# Helical Binder Against a YaeQ Family Protein: Reading an Interface Substitution by Substitution

## The surface to be covered

The binder covers a patch of strands and a neighbouring loop on a bacterial YaeQ family protein. The patch is mixed: a few hydrophobic and aromatic side chains sit among many polar ones, and acidic residues line part of it. The binder is a small helical protein that lays two helices across this surface.

Target sequence: MALSARICKAELNVIDMDRHYYQQHSLTLAQHPSETDERLMVRLLVFALQASESLTFTKGLSTDDEPDLWQKSLSDDIELWIELGLPSEKRLKKASGRSQQVIVYTYGSGSAEMWWKQMEAPLARFKNISVFHIDTETTEALSKLVQRNMDVQISLQDGEVTWDSGEKNLSFTPEKLR

Starting binder sequence: NDDEDERIRQKIKQKMMREMRKLLREKKESKDPKEREELLKKIEFLLRMAAKRFGKSEEFKRFKKEFMKALKQ

Folding the sequences together gives this model.
């Protein structure tokens, strides 16, 4: 079959006290069969961390020309390009030239640490690239919370994030690497 | 665990109540009707979200009662 994506629906209630952004988002997430629960939940989390009225997921299967999430102006200018995982320097150079701002969210332990050791110096010349890391304890905990229908409150203050699914609460601070 | 969940819950409750007080002060100090309306929308959203999580909390019930009085002034 064109293997069916699993469809997850999320009511995401964003309470971002750092950006003063307070809004509910009703999201439909298509999880491709090759996408882990961890990556699905990282996509949802990062949507909340960078939420705006115009932030969108891309087509679920990234192409060379699309990020994982982006925000575009009405004139189709790329205001924000978001990469999840461990993108190559070449990919980030291209994103940096095409976008006002690029943000990378790394996750995973050993691979992400090695990636950053390799990327820290070459990325120093790009003034519009920020890099964050979400620790493995957090992403593993999030992966266990996947459901077909999720209702989540996400609170942010002073960089501290609280994920509240009603039954479980997680609190963590993404590490800013750049 | 249940103790960690309760600690997180109390922390968020305090943060949200503090933020609502801050927004109310900003609204009362603003002379721009558009800014006042936007602040009111943020306050109403936070009240709904806090009620959803903390509606049974006696502390929150007392907060909401006094907050609504102040909001009408």
């Amino acid at each position: 079959m064109a293997l069916s994506a699993r469809i997850c629906k999320a009511e995401l209630n964003v309470i971002d006290m750092d950006r003063h952004y307070y809004q509910q988002h009703s999201l439909t997430l298509a999880q491709h069969p090759s996408e882990t629960d961890e990556r699905l939940m990282v996509r949802l989390l990062v949507f909340a961390l960078q939420a705006s009225e115009s932030l969108t997921f891309t087509k679920g299967l990234s192409t060379d020309d699309e990020p994982d999430l982006w925000q575009k102006s009405l004139s189709d200018d790329i205001e924000l390009w978001i990469e999840l995982g461990l993108p190559s320097e070449k990919r980030l150079k291209k994103a940096s030239g095409r976008s006002q701002q690029v943000i990378v969210y790394t996750y995973g332990s050993g691979s992400a640490e090695m990636w950053w050791k390799q990327m820290e110096a070459p990325l120093a010349r790009f003034k519009n690239i920020s890099v964050f890391h979400i620790d493995t304890e957090t992403t593993e905990a999030l992966s266990k919370l996947v459901q077909r229908n999720m209702d989540v409150q996400i609170s942010l203050q002073d960089g501290e994030v609280t994920w509240d699914s009603g039954e479980k609460n997680l609190s963590f601070t993404p590490e800013k690497l750049r | 665990n249940d103790d960690e969940d309760e600690r997180i819950r109390q922390k968020i409750k305090q943060k949200m109540m503090r933020e609502m007080r801050k927004l109310l002060r900003e609204k009362k100090e603003s002379k721009d009707p558009k800014e006042r309306e936007e602040l009111l929308k943020k306050i109403e959203f936070l009240l709904r979200m806090a009620a959803k999580r903390f509606g049974k909390s006696e502390e929150f019930k007392r907060f909401k009662k006094e907050f609504m009085k102040a909001l009408k002034q």

Every structure here is a model, and every binding effect is a prediction scored from modelled interfaces, not a laboratory measurement.

In the starting design, binder helix 1 runs past the target's Asn169, Glu160, Ser155, Ile15 and Met17. Binder helix 2 covers the target's Tyr22, Asn13 and Gln153, and reaches Asp151 and Asp164. Each variant below changes the working design, which is the best one so far.

## The helix 2 seam and the Tyr22 edge

The first variant has alanine in place of Met49, in the middle of binder helix 2. Its affinity probably rises above that of the starting design, so alanine is carried forward. Met49 packs on the target's Asn13, Ile15 and Gln153 and makes a backbone hydrogen bond to Gln153; Ala49 has only slight contact with all three. That loss does not explain the gain. Elsewhere, the binder's Asp5 picks up a hydrogen bond and packing at the target's Asn169, which may help.

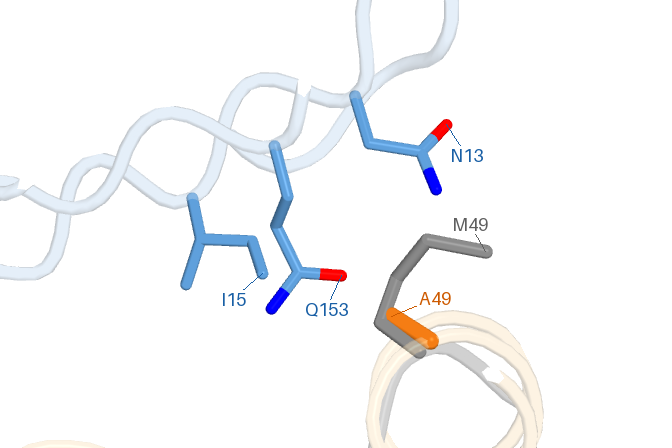
Alanine (orange) in place of Met49 (gray), with the target's Asn13, Ile15 and Gln153 in blue. Here and below, any dashes link polar atoms that lie close in one sampled model; the discussion ignores those that don't recur across predictions.

The next variant puts arginine in place of Glu19 on binder helix 1. Its binding to the target is predicted to parallel that of the working design, which stays unchanged. Both side chains pack on the target's Met17 and hydrogen-bond to its Tyr22. Arginine adds a hydrogen bond to the backbone of Met17 but gives up packing on Tyr22, a trade that plausibly leaves little net change.

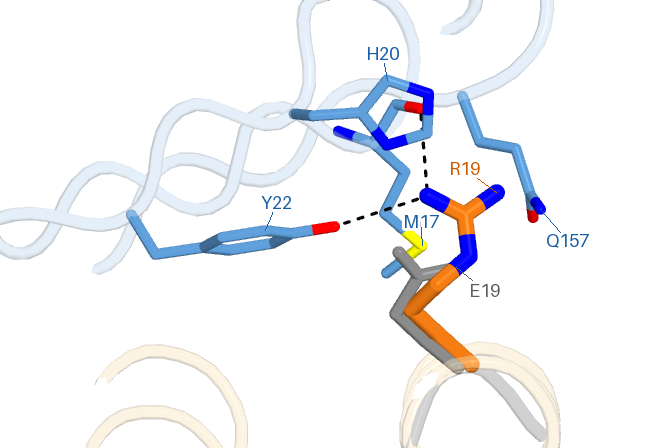
Arginine in place of Glu19, with the target's Met17, His20, Tyr22 and Gln157.

## The acidic strands

Three substitutions come together here: leucine in place of Ile8, arginine in place of Leu23 and valine in place of Arg53. If this variant is tested, it should come out far behind the working design, which is kept. Before the change, Ile8 packs on the target's Asn169, Leu170 and Ser171, Leu23 has no steady contact, and Arg53 forms salt bridges with the target's Asp151 and Asp164. Afterwards the model finds no dependable placement for the binder, so there are no new contacts to read. Valine cannot replace arginine's charge, a likely handicap, but the three effects cannot be separated.

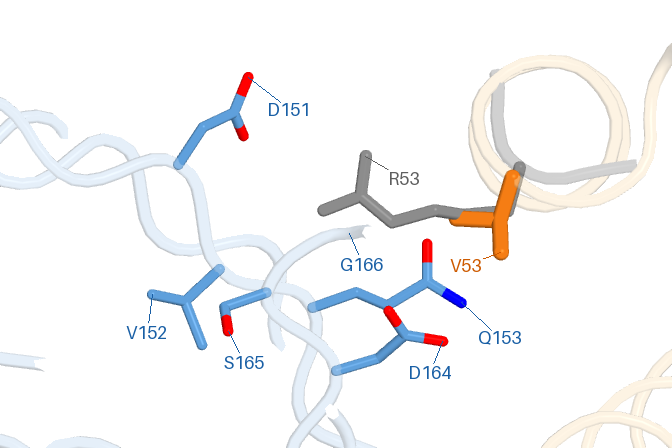
Valine in place of Arg53, with the target's Asp151, Val152, Gln153, Asp164, Ser165 and Gly166.

The following variant combines arginine in place of Lys15, aspartate in place of Glu19 and asparagine in place of Lys52. Its predicted grip on the target is much looser than before, and the working design stands. Arg15 keeps the salt bridge with the target's Glu160 and adds a hydrogen bond to Thr162. Asp19 still hydrogen-bonds to Tyr22 but no longer packs on it. Asn52 loses Lys52's salt bridge with the target's Asp151, perhaps the costliest change, though no single substitution is isolated.

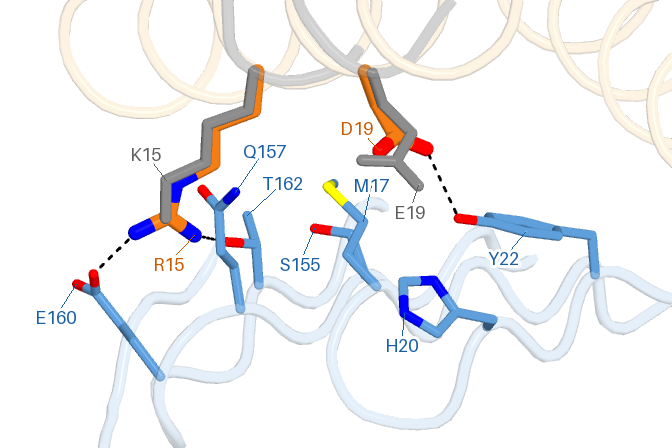
Arginine in place of Lys15 and aspartate in place of Glu19, with the target's Met17, His20, Tyr22, Ser155, Gln157, Glu160 and Thr162.

## The aromatic corner and its neighbours

Valine in place of Leu23 is paired with arginine in place of Phe45, on binder helix 2. This variant's affinity probably sinks far below that of the working design, which is retained. Position 23 touches nothing steadily in either form. Phe45 packs on the target's Asn13, Tyr22, Gln23 and Gln24, whereas Arg45 keeps only Tyr22. Swapping a broad aromatic face for a charged chain probably costs packing here.

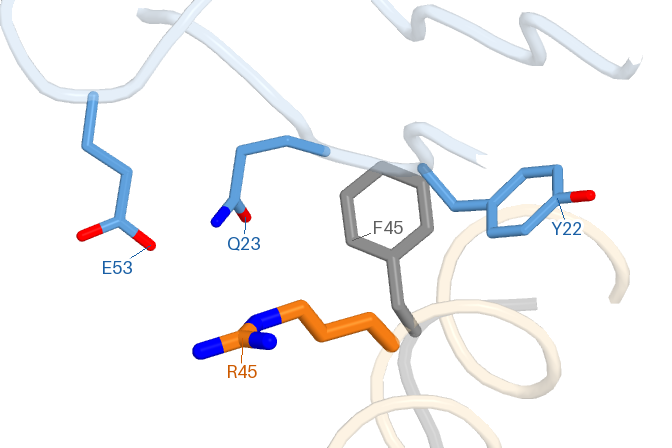
Arginine in place of Phe45, with the earlier binder laid onto the new pose and the target's Tyr22, Gln23 and Glu53.

Next, threonine replaces Ile8 and glutamine replaces Glu19, both on binder helix 1. This variant's binding to the target is predicted to underperform that of the working design, which does not change. Thr8 holds on to the target's Asn169 but loses Leu170 and Ser171; being smaller and more polar, it probably covers them less well. Gln19 keeps its hydrogen bond to Tyr22 without the packing. The binder's Asp5 also loses side-chain contacts with Asn169.

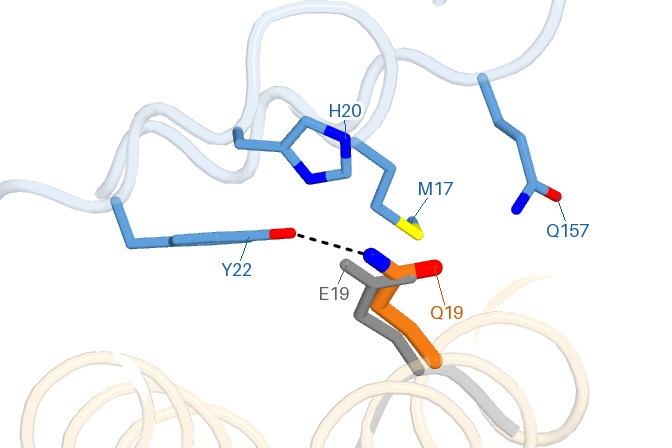
Glutamine in place of Glu19, with the target's Met17, His20, Tyr22 and Gln157.

Leucine in place of Lys42 then joins phenylalanine in place of Leu46, both on helix 2. If tested, this variant should come out far behind the working design, so neither substitution is kept. Yet Leu42 still packs on the target's Tyr22, and Phe46 still packs on Ile15 and Tyr22. The contacts at these two positions do not explain so large a drop. Some of Asp5's contact with the target's Asn169 is lost at the other end of the interface.

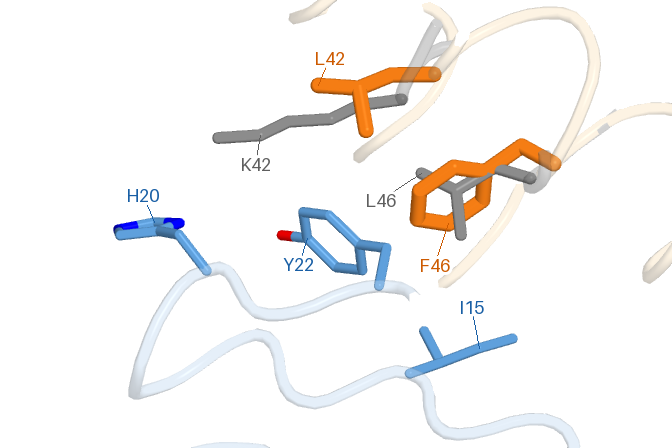
Phenylalanine in place of Leu46 and leucine in place of Lys42, with the target's Ile15, His20 and Tyr22.

## Along helix 1 and back to the seam

This variant carries leucine in place of Asp5, asparagine in place of Lys15 and asparagine in place of Ala49. Its grip on the target is predicted to be looser than before, and the working design remains. Asn49 gains packing on the target's Asn13, Ile15 and Gln153, plus hydrogen bonds to Gln153. Against that, Leu5 loses the hydrogen bonds to Asn169, and the uncharged Asn15 loses the salt bridge with Glu160. The added contacts at position 49 evidently do not make up for the combined losses.

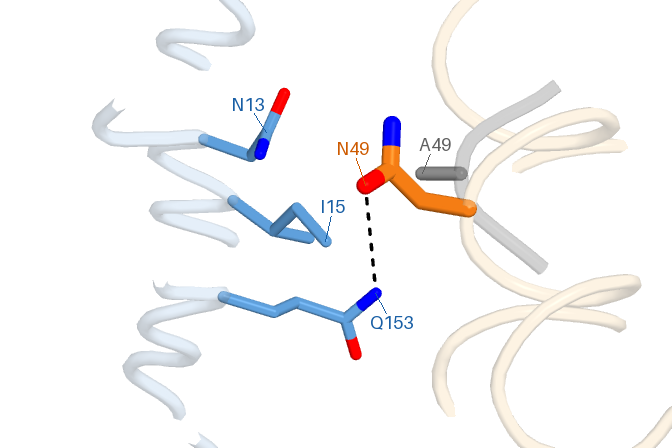
Asparagine in place of Ala49, with the target's Asn13, Ile15 and Gln153.

Leucine now replaces both Lys11 and Lys15, and phenylalanine replaces Met16. The variant's affinity probably sinks below that of the working design, which carries on. Both lysines form salt bridges with the target's Glu160, and leucine can form neither. Leu15 also loses packing on Gln157, while Phe16 keeps Met16's packing on Ile15. The missing positive charge is the likeliest cause, shared between two positions.

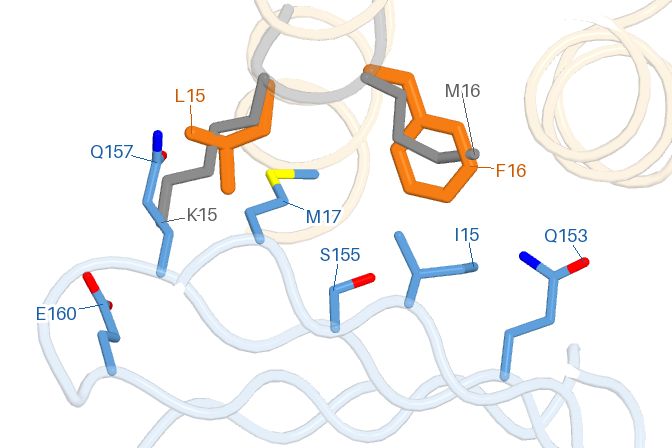
Leucine in place of Lys15 and phenylalanine in place of Met16, with the target's Ile15, Met17, Gln153, Ser155, Gln157 and Glu160.

On helix 2, methionine replaces Lys42, phenylalanine replaces Leu46 and aspartate replaces Lys52. This variant's binding to the target is predicted to fall far short of that of the working design, which is unchanged. Met42 still packs on the target's Tyr22, and Phe46 even adds Met17. Asp52, however, loses the salt bridge with Asp151 and puts a negative charge near another, which is probably unfavorable.

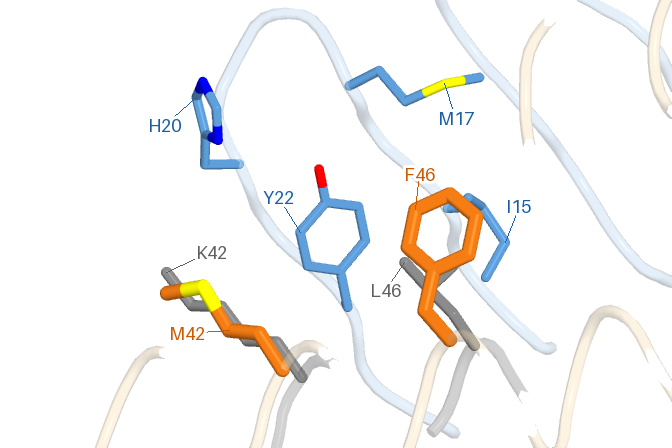
Phenylalanine in place of Leu46 and methionine in place of Lys42, with the target's Ile15, Met17, His20 and Tyr22.

## The His20–Tyr22 edge and the polar strand

Leucine in place of Asp2, arginine in place of Glu19 and tyrosine in place of Leu23 arrive together on helix 1. If tested, this variant should come out ahead of the working design, and all three are carried forward. Tyr23 gains hydrogen bonds to the target's His20 and Tyr22 and packs on Tyr22, where leucine had no steady contact. Leu2 touches nothing steadily, and arginine at 19 alone was predicted to be neutral. Tyrosine, both aromatic and polar, is therefore the likeliest contributor, though it is not isolated.

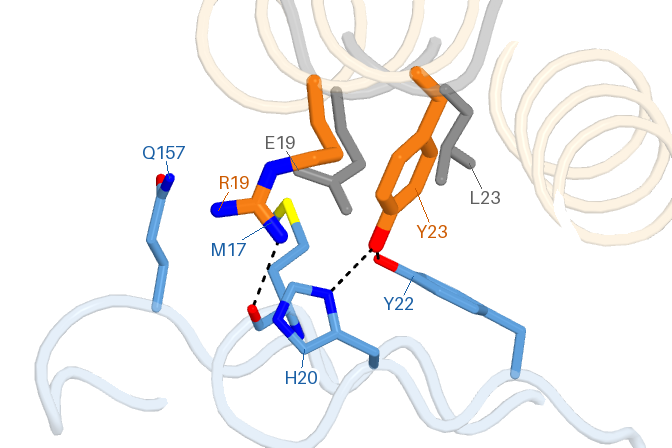
Arginine in place of Glu19 and tyrosine in place of Leu23, with the target's Met17, His20, Tyr22 and Gln157.

Asparagine then takes the place of Ile12 on helix 1, with arginine in place of Lys42 on helix 2. The predicted grip on the target is tighter than before, and both join the working design. Ile12 packs on the target's Ser155; Asn12 hydrogen-bonds to it and packs on Thr162. Arg42 packs on His20 as well as Tyr22. A polar side chain probably suits the polar strand better, but the two contributions remain unseparated.

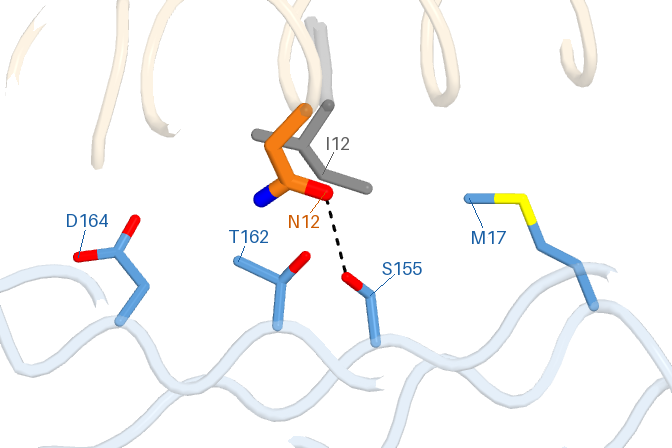
Asparagine in place of Ile12, with the target's Met17, Ser155, Thr162 and Asp164.

## The seam again, and the outer positions

Aspartate in place of Ala49 is a single substitution. The variant's affinity probably sinks far below that of the working design, which is kept. Ala49 packs on the target's Ile15 and makes a backbone hydrogen bond to Gln153. With aspartate, the model no longer settles on a trustworthy pose. A charge beside hydrophobic Ile15 is probably unwelcome.

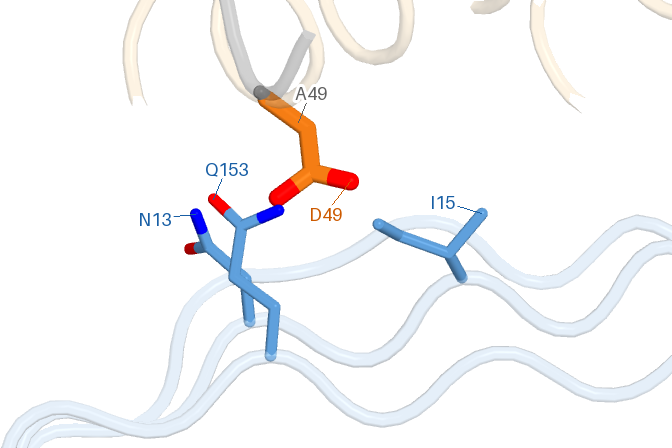
Aspartate in place of Ala49, with the variant laid onto the earlier design's pose and the target's Asn13, Ile15 and Gln153.

Tyrosine in place of Arg9, alanine in place of Arg42 and leucine in place of Ala49 form the next variant. Its binding to the target is predicted to underperform that of the working design by a wide margin, so none is adopted. The binder takes up a different pose. Leu49 packs on the target's Asn13 but loses Ile15 and the backbone hydrogen bond to Gln153, while the shorter Ala42 loses His20. Extra bulk at 49 may contribute, but the combination hides its share.

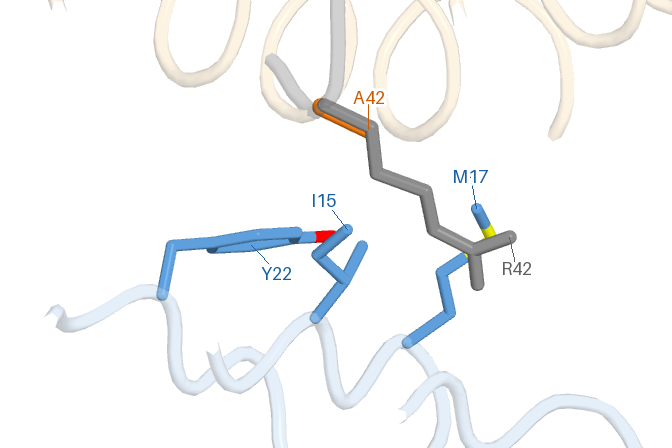
Alanine in place of Arg42, with the earlier binder laid onto the new pose and the target's Ile15, Met17 and Tyr22.

Tryptophan in place of Phe54 tests the outer part of helix 2. If tested, it should come out level with the working design, which stays as it was. Both aromatic side chains only graze the target's Asp164, so the exchange probably changes little.

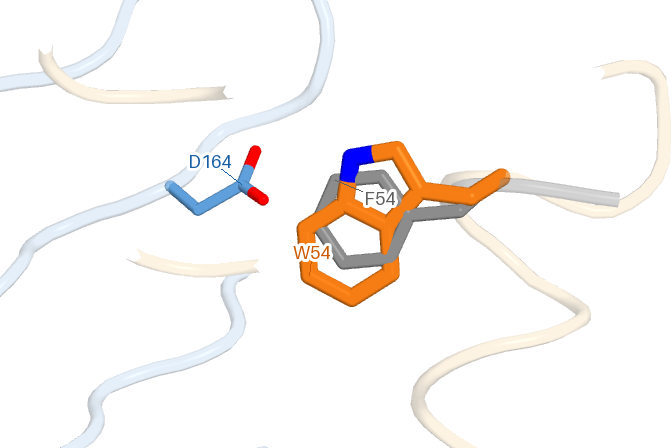
Tryptophan in place of Phe54, with the target's Asp164.

Finally, histidine replaces Ile8, asparagine replaces Arg9 and tyrosine replaces Lys11. The predicted grip is much looser than before, and the working design is again retained. The binder shifts, and none of the three new side chains holds a steady contact. Ile8's packing on the target's Asn169, Leu170 and Ser171 disappears, as do the salt bridges from Lys11 and Lys15 to Glu160. Losing hydrophobic cover and positive charge together probably hurts.

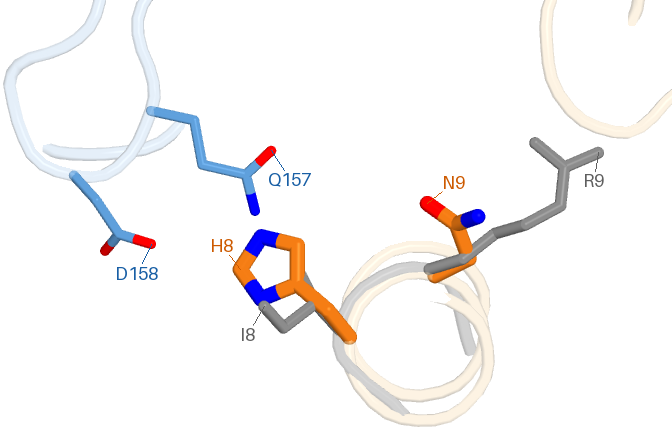
Histidine in place of Ile8 and asparagine in place of Arg9, with the earlier binder laid onto the new pose and the target's Gln157 and Asp158.

The overall best is thus the working design reached with Asn12 and Arg42, which also carries Leu2, Arg19, Tyr23 and Ala49. It is predicted to bind far better than the starting design.

Final binder sequence: NLDEDERIRQKNKQKMMRRMRKYLREKKESKDPKEREELLKRIEFLLRAAAKRFGKSEEFKRFKKEFMKALKQ

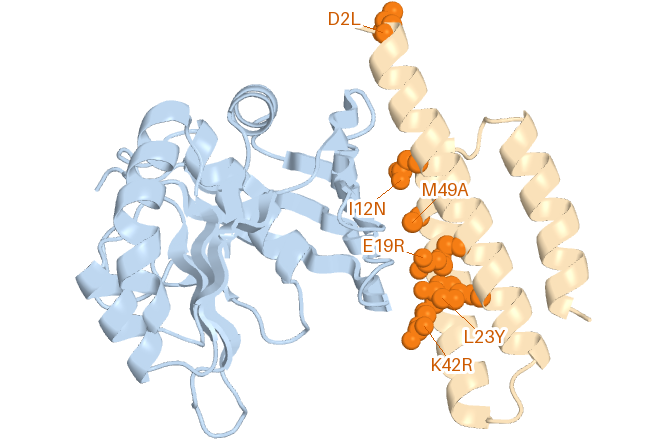
The whole final complex, with the target in pale blue, the binder in pale orange and the side chains that differ from the start as orange spheres.

## What this target wants from a binder

The predictions favor positive charge opposite the target's acidic residues: lysine at binder positions 11 and 15 for Glu160, lysine at 52 for Asp151, and arginine at 53 for Asp151 and Asp164. Variants that remove these charges all fall, though always alongside other substitutions. Arginine at 15 keeps its salt bridge, so its own effect is unresolved.

At the Tyr22 edge, they favor aromatic Phe45, tyrosine at 23 and arginine at 42. Leucine, methionine and alanine at 42 appear only in failing combinations, as does phenylalanine at 46. Position 19 tolerates glutamate or arginine.

At the Asn169 end, Asp5 and Ile8 appear worth keeping, while asparagine at 12 offers a polar partner for Ser155. Position 49 favors small, uncharged alanine: aspartate is clearly disfavored by itself, and asparagine and leucine have no support from their combinations. The broader caution is to avoid counting contacts alone, since a substitution can keep or add them and still be predicted to weaken binding.